The starting design was a helical minibinder of 73 residues, modelled with its first two helices lying against a bacterial response regulator receiver domain-containing protein. All the structures and binding effects that follow came from calculation, and none from experiment.

The target sequence was: MDRTPLILLAERDPYAADFTEHFLRTEGYEVNRVLSAEDALTSAAENPPDVVVVDLLISGANGQRLCSQLLERTRAAVIAISSLASAEAAYSVGAAAFLQKPIEPLELVTEVQKMLNPDAPYPEGKQP

The starting binder sequence was: SPERRREFEEAVEEAYEFFVDMAREAGGYDLAEDPQARIYIRLLIRYLIRRYGEDDDEYEPIVERILDEVRRQ

Predicted complex (target, then binder):
């Protein structure tokens, strides 16, 4: 509540990463950005995130393993993103949500808000 | 409201700067003609219009302004 939520963005495509970081920062979140599964695990250990956004293809087929490792090692909820139309792989490893690229900003922001405030009313009203 | 309108206008200007900076860093690549960049411009502007509750008729003029500014880089 009193601190800025930290989002870890694990995305290798530079256009997608720049775009996603931009609108997350517009919403007032802090963003740590990594290009590999190894850096995602290192960054999460050094600066524990509140939410992780993971491209399932960040290291070829290793995105599902990365999701599992992040869920074991952090308290963060994981949102999986992909250019491929398959939610089943994401949910099988415990992702809380799945979004197909290119990401609709409102959809991602909505999922992030749900994970930061799981009991909050939806849609968002003005809060003090 | 006047405050909400100012916030929207500031956010739109930040979006202009973001895409212009991206175009400058593209090293001569024509970002205004890149299909993926055009999709991202449209997604961001639609999001801003909805986030700030502005009229949908502002969408195309803002997108075209951004594309024109990007093209000049």
């Amino acid at each position: 509540m009193d601190r800025t939520p930290l989002i870890l963005l694990a995305e290798r495509d530079p256009y997608a990463a720049d775009f996603t970081e931009h609108f997350l920062r517009t919403e007032g979140y802090e963003v740590n950005r990594v290009l590999s599964a190894e850096d995602a695990l290192t960054s999460a250990a050094e600066n524990p995130p509140d939410v992780v956004v993971v491209d399932l293809l960040i290291s070829g087929a290793n995105g599902q393993r990365l999701c599992s490792q992040l869920l074991e090692r952090t308290r963060a909820a994981v949102i999986a993103i992909s250019s491929l139309a398959s939610a089943e792989a994401a949910y099988s490893v415990g992702a809380a949500a799945f979004l197909q690229k290119p990401i609709e900003p409102l959809e991602l922001v909505t999922e992030v808000q749900k994970m930061l405030n799981p009991d909050a009313p939806y849609p968002e009203g003005k809060q003090p | 409201s006047p405050e909400r309108r100012r916030e929207f206008e500031e956010a739109v200007e930040e979006a202009y700067e973001f895409f212009v900076d991206m175009a400058r860093e593209a090293g001569g690549y024509d970002l205004a003609e890149d299909p993926q960049a055009r999709i991202y411009i449209r997604l961001l502007i639609r999001y801003l219009i909805r986030r700030y509750g502005e009229d949908d008729d502002e969408y195309e003029p803002i997108v075209e302004r951004i594309l024109d500014e990007v093209r000049r880089q």

From the binder's first helix, Phe18 rested against the target's Asp18, Phe19 and His22, while Met22 and the loop residue Leu31 reached the target's Tyr15. The second helix supplied Gln36, Ile39, Tyr40, Leu43, Leu44, Tyr47 and Arg51, a row running from the target's Asp13 and Tyr15, past its Phe19 and Pro102, to its Glu27. Each variant was compared with the parent, meaning the best design up to that point, and substitutions always refer to the binder.

The first variant was M22I, which replaced a methionine lying against the target's Tyr15 and Asp18. Predicted affinity fell, and the starting design remained the parent. The complex could not be modelled reliably enough to say what the isoleucine touched. Isoleucine is shorter than methionine and branches close to the backbone, so it may have been less able to reach those residues.

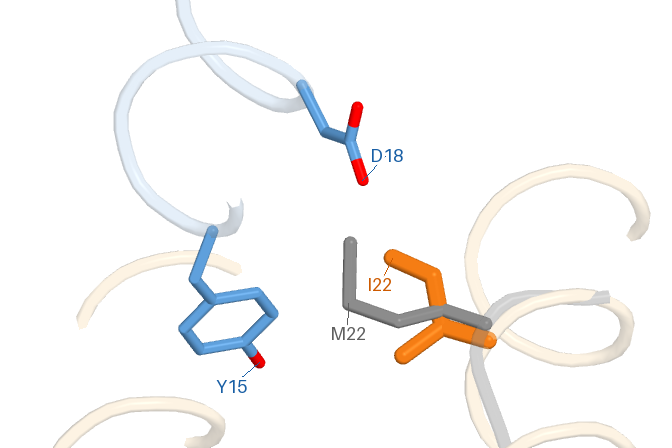
M22I is shown with the target's Tyr15 and Asp18, with the old side chain in gray, the new one in orange and target residues in blue, as in all the close-ups. Each close-up shows one of several predicted models, with close polar atoms joined by dashes; the discussion ignores those that don't recur across predictions.

Y47M/R51K changed two neighbors on the second helix. Tyr47 had nestled among the target's Phe23, Glu27, Pro105 and Leu106 and hydrogen-bonded to Glu27, with which Arg51 formed a salt bridge. Computed binding went down sharply, and no dependable placement of the binder emerged. Methionine lacks tyrosine's ring and hydroxyl, and lysine keeps arginine's charge but offers fewer hydrogen-bonding options. The grip on Glu27 may have suffered from both, though their shares could not be separated.

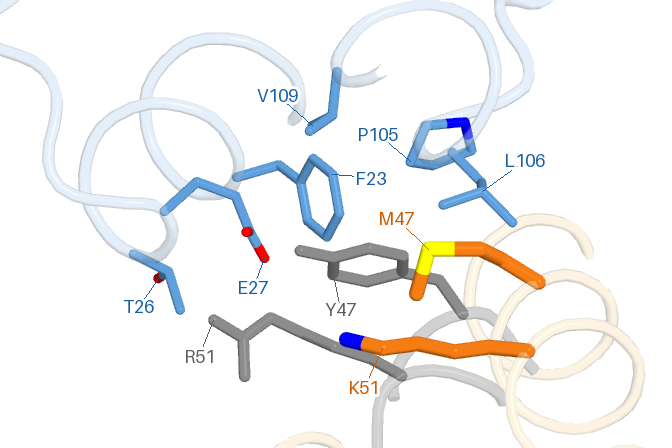
Y47M/R51K is shown with the target's Phe23, Thr26, Glu27, Pro105, Leu106 and Val109.

In F18I/L43Y, the binder's Phe18 had been in contact with the target's Asp18, Phe19 and His22, and Leu43 with the target's Phe19 and Pro102. The pair was expected to hurt. With the binder's position uncertain, lost aromatic contact at 18 and crowding by a larger side chain at 43 were both possible explanations.

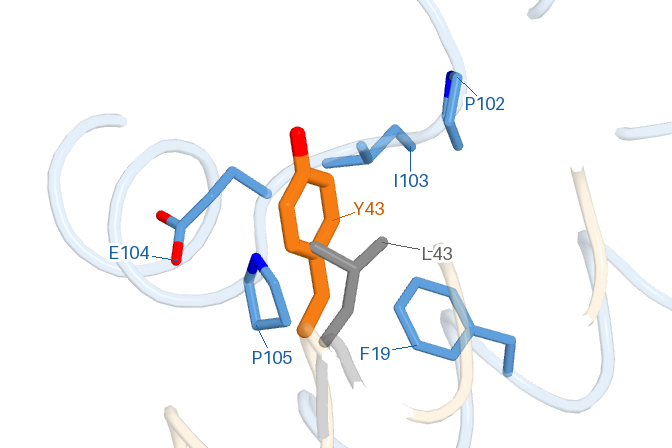
L43Y is shown beside the target's Phe19 and the stretch from Pro102 to Pro105.

M22Q/L31M altered the methionine beside the target's Tyr15 and Asp18, along with the leucine that also leaned on Tyr15. Predicted affinity was essentially unchanged, and the parent was retained. Gln22 still met Tyr15 but no longer Asp18, while Met31 found no lasting partner. This suggested that the lost contacts had contributed little, unless one substitution had offset the other.

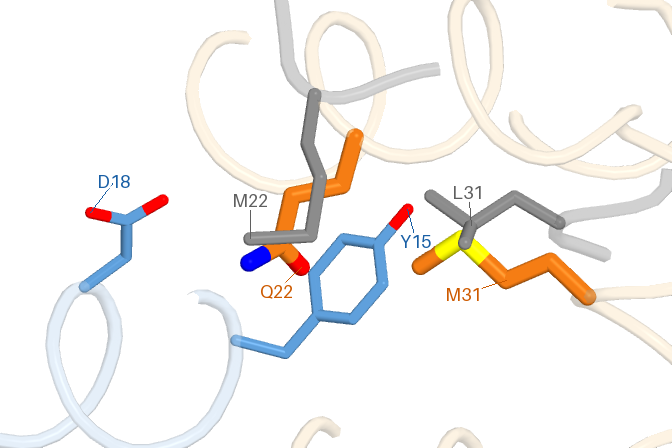
M22Q/L31M is shown with the target's Tyr15 and Asp18.

E14D shortened a first-helix glutamate that only grazed the target's His22. Computed binding held about level, and the substitution was not kept. The aspartate brushed the same histidine just as lightly, as might be expected when a charge is preserved at the rim of an interface.

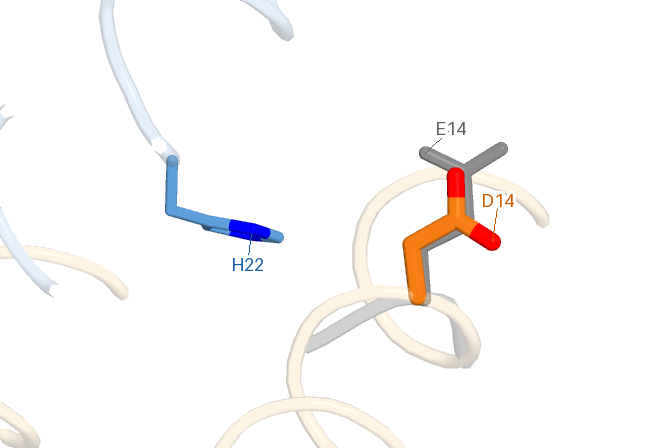
E14D is shown near the target's His22.

F18I/Y40Q replaced two aromatic residues, the binder's Phe18 against the target's Asp18, Phe19 and His22, and Tyr40 against the target's Tyr15, Ala16 and Phe19. The modelled interface deteriorated badly, leaving no trustworthy arrangement to inspect. Removing both rings from around the target's Phe19 may have cost too much contact surface, but the pair could not show what either change did alone.

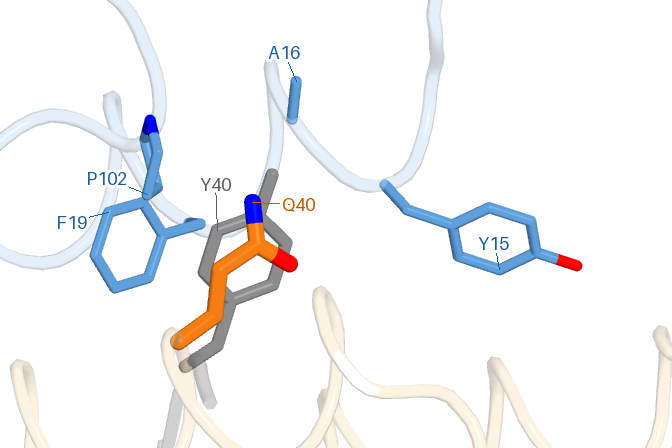
Y40Q is shown with the target's Tyr15, Ala16, Phe19 and Pro102.

F18N changed only the binder's Phe18, the ring resting on the target's Asp18, Phe19 and His22. Predicted affinity fell steeply. Although the new contacts could not be established, the loss belonged to this position alone. A small polar amide probably could not cover the target's two rings as phenylalanine had, a reading that also fitted the declines of both variants containing F18I.

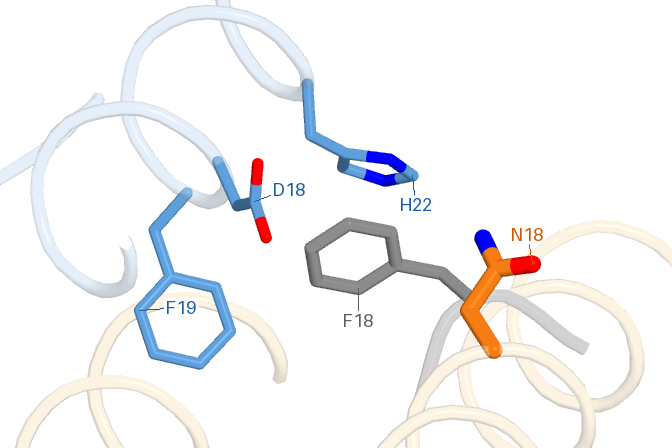
F18N is shown with the target's Asp18, Phe19 and His22.

Y47W exchanged one aromatic residue for another, where tyrosine had hydrogen-bonded to the target's Glu27 and lain against Phe23, Pro105 and Leu106. Computed binding went down, and the docking geometry was uncertain. Tryptophan is broader and carries its hydrogen-bond donor in a different place. Together with the earlier methionine variant, this suggested that the site suited tyrosine's particular shape and hydroxyl.

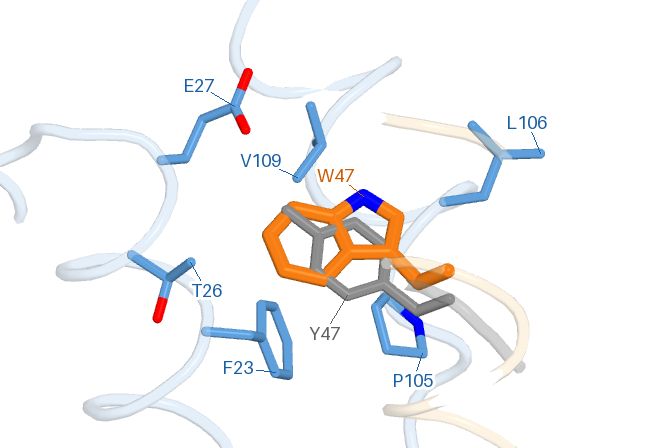
Y47W is shown among the target's Phe23, Thr26, Glu27, Pro105, Leu106 and Val109.

A37V/Y40D paired a change at Ala37, which had no regular contact with the target, with one at Tyr40, which lay over the target's Tyr15, Ala16 and Phe19. Predicted affinity rose substantially, and this variant became the parent. Val37 now touched Tyr15, and Asp40 hydrogen-bonded to that tyrosine while staying in contact with it and with the target's Phe19.

The contacts shifted elsewhere too. The binder's Phe19 met the target's Phe19 and Tyr47 reached the target's Val109, whereas Gln36 gave up its hydrogen bond to Asp13 and Leu43 left the target's Phe19. A short hydrogen-bond acceptor in place of a bulky ring may have let the helices settle differently, although the valine could have contributed as well. Glutamine at 40 had fared very differently, but it had been longer, uncharged and accompanied by the loss of the binder's Phe18.

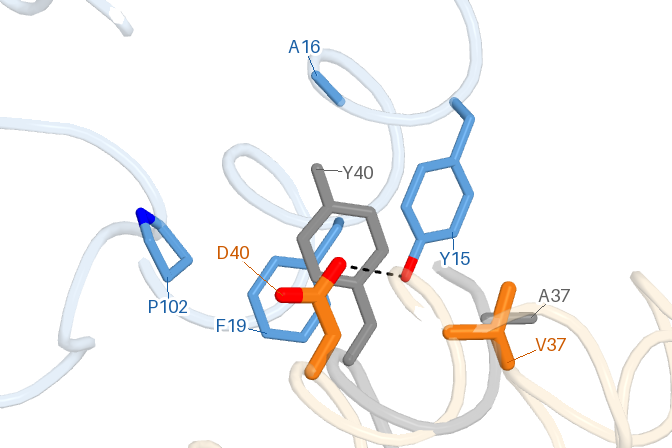
A37V/Y40D is shown with the target's Tyr15, Ala16, Phe19 and Pro102.

M22H was made on this new parent, in which Met22 touched just the target's Tyr15. The modelled interface improved, and the histidine was carried forward. The binder's His22 lay against both Tyr15 and Asp18 and formed a hydrogen bond to the aspartate, while the binder's Phe18 gained contact with Tyr15. The likely advantage was a ring that could sit beside a tyrosine and also donate to a carboxylate. Glutamine can donate too, but had made no such bond in the earlier background.

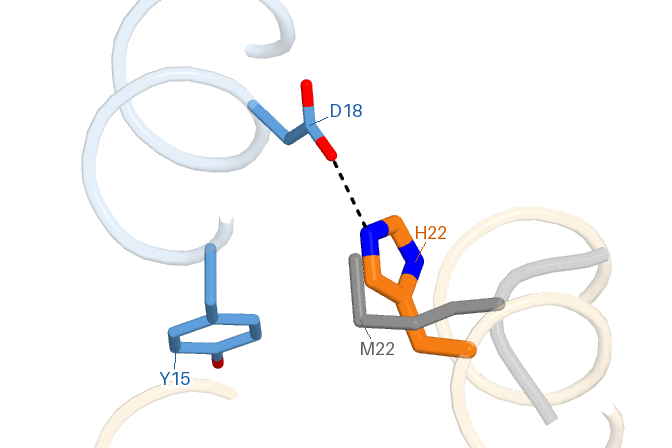
M22H is shown with the target's Tyr15 and Asp18.

Y29E put an acidic side chain in the binder's loop, replacing a tyrosine that had no persistent partner on the target. Computed binding went down, so Tyr29 stayed. The glutamate made no lasting contact either, and the interface contacts did not explain the result. An effect on the loop's shape or charge was conceivable.

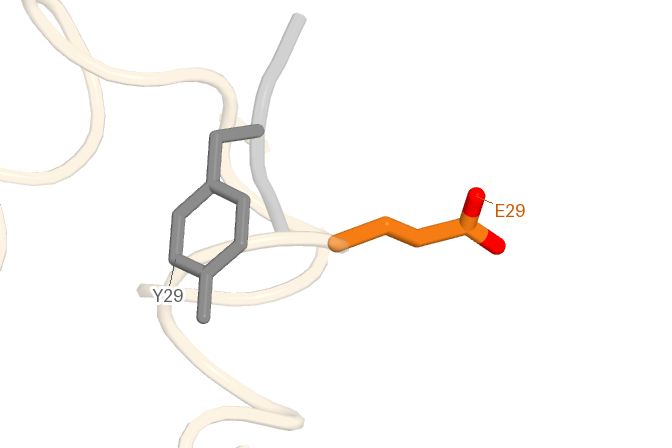
Y29E is shown with the old binder superimposed on the new pose and no target residue near enough to draw.

H22F replaced the binder histidine that touched the target's Tyr15 and hydrogen-bonded to Asp18. This was expected to hurt considerably. Phenylalanine kept the contact with Tyr15 but lost Asp18 altogether. That supported the inference that histidine's polar nitrogen mattered, since a rigid, wholly nonpolar ring had nothing to offer the nearby carboxylate.

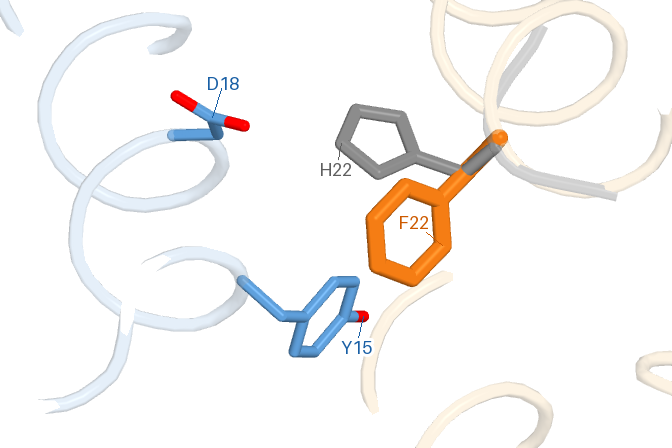
H22F is shown with the target's Tyr15 and Asp18.

F19S/I39V made two side chains smaller, the binder's Phe19 against the target's Phe19, and Ile39 against the target's Pro102. Predicted affinity dropped a long way. Ser19 formed a hydrogen bond to the target's Tyr15, and Val39 still touched Pro102, now joined by Leu43. However, Asp40 lost both its hydrogen bond and its close fit with Tyr15, and Tyr47 lost Val109. The missing ring was a plausible cause of this rearrangement, though it was not tested alone. A new hydrogen bond had evidently not made up for what was displaced.

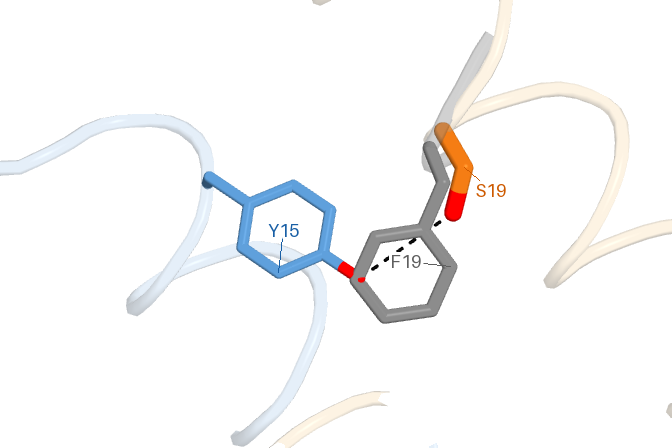
F19S is shown with the target's Tyr15, with the old binder superimposed on the new pose.

L31F changed a loop leucine that, in the current parent, no longer made consistent contact with the target. Computed binding went up, and the variant took over as parent. Phe31 lay against the target's Tyr15. Its larger, flat side chain probably bridged a gap that leucine left open, where the flexible methionine in an earlier variant had found no hold.

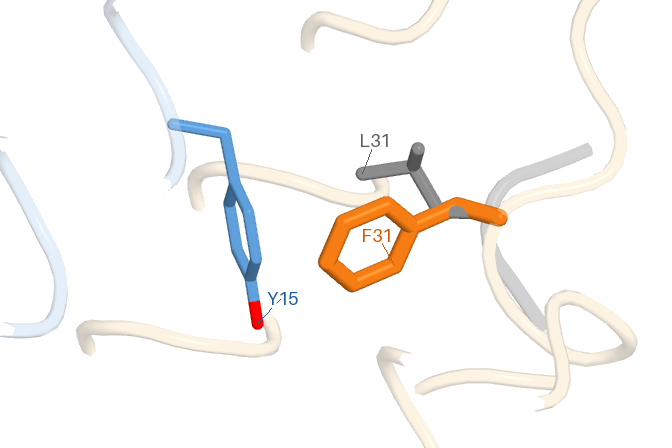
L31F is shown with the target's Tyr15.

L44F enlarged a second-helix leucine that sat against the target's Phe19 and His22. The modelled interface deteriorated, and leucine was retained. Phe44 kept those partners and added Phe23 and Pro105, and Val37 touched Tyr15, but Tyr47 lost its contact with the target's Val109. The ring may have wedged into an already filled space and displaced the helix, so touching more residues did not mean a better fit.

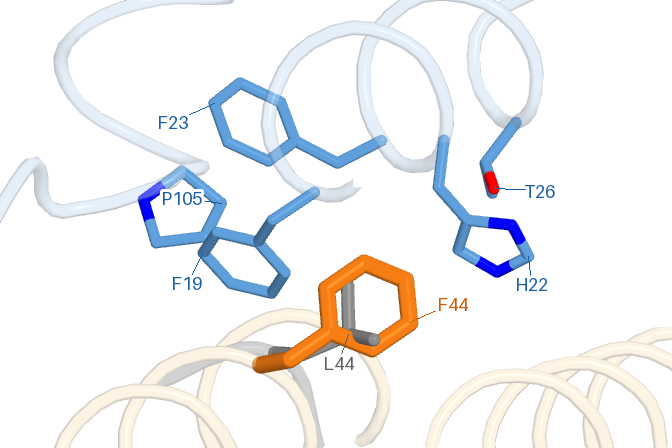
L44F is shown with the target's Phe19, His22, Phe23, Thr26 and Pro105.

L48P replaced a second-helix leucine that only skimmed the target's Thr26. Predicted affinity fell heavily. The proline had no stable target contact, the binder's Phe19 parted from the target's Phe19, and Tyr47 parted from Val109, although Leu43 gained Pro102. Proline cannot donate the backbone hydrogen bond a helix needs, so it probably distorted the segment carrying Tyr47 and Arg51.

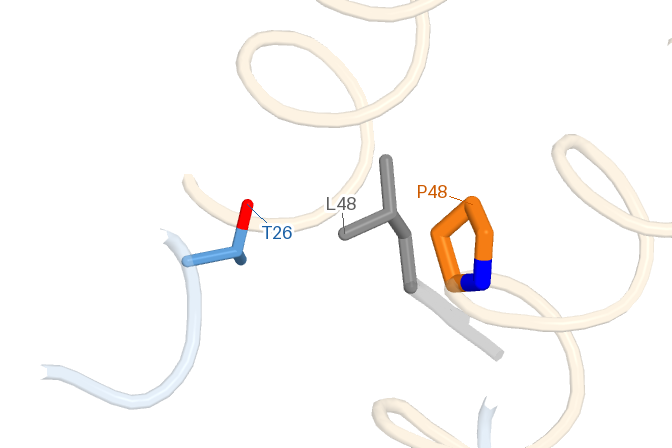
L48P is shown near the target's Thr26.

D30A/I39L combined a change at a loop aspartate that stood clear of the target with one at the isoleucine beside the target's Pro102. Computed binding scarcely moved, and the parent stood. Ala30 remained uninvolved and Leu39 kept the contact with Pro102, suggesting that either of these similarly sized nonpolar side chains could serve at 39.

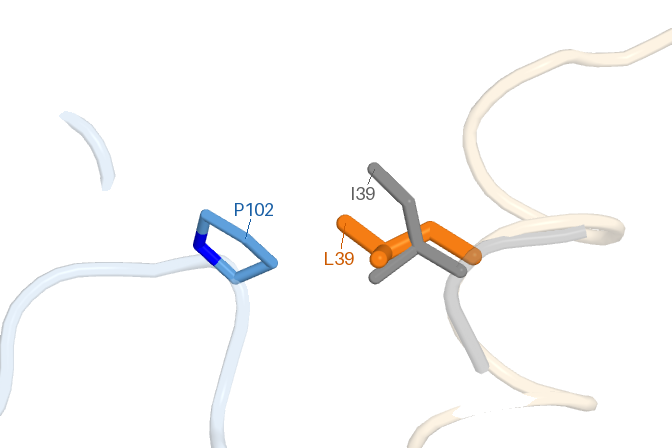
I39L is shown with the target's Pro102.

D56P altered an aspartate in the binder's third helix with no sustained target contact. It was expected neither to help nor to hurt, and was not adopted. The proline likewise stayed out of the interface. Unlike position 48, this one lay outside the helices that did the binding, which may explain why proline was tolerated.

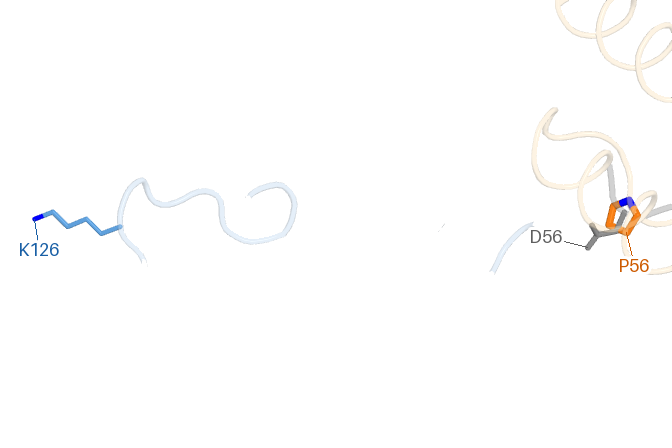
D56P is shown with the target's Lys126.

The best design overall was therefore the parent carrying M22H/L31F/A37V/Y40D. Its predicted affinity was far above that of the starting design, and its interface was modelled with confidence.

Its sequence was: SPERRREFEEAVEEAYEFFVDHAREAGGYDFAEDPQVRIDIRLLIRYLIRRYGEDDDEYEPIVERILDEVRRQ

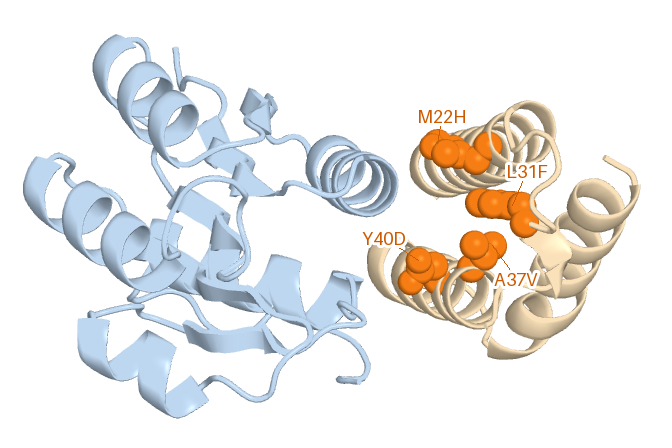
The whole final complex is shown with the target in pale blue, the binder in pale orange and the side chains that differ from the start as orange spheres.

Taken together, the predictions favored a binder that surrounded the target's Tyr15 and Phe19 with rings and well-placed polar groups. Binder Phe18 spanned the target's Tyr15, Asp18, Phe19 and His22, binder Phe19 met its namesake, and Phe31 added an aromatic contact with Tyr15. Position 22 did best with histidine, hydrogen-bonded to the target's Asp18, and position 40 with aspartate, hydrogen-bonded to Tyr15. The benefit of Asp40 was seen only together with Val37, which had no regular target contact in the final model.

Along the second helix, the predictions favored medium-sized nonpolar side chains: isoleucine or leucine at 39 against the target's Pro102, Leu43 against Glu104 and Pro105, and Leu44 against Phe19 and His22. Beyond them, the preferred arrangement had Tyr47 among the target's Phe23, Pro105, Leu106 and Val109, hydrogen-bonding to Glu27, with Arg51 forming a salt bridge to the same glutamate. The changes to avoid, by these calculations, were giving up the rings at binder positions 18 or 19, placing isoleucine or phenylalanine at 22, adding bulk at 44 or 47, putting glutamate at 29, and introducing proline into the helix that faced the target.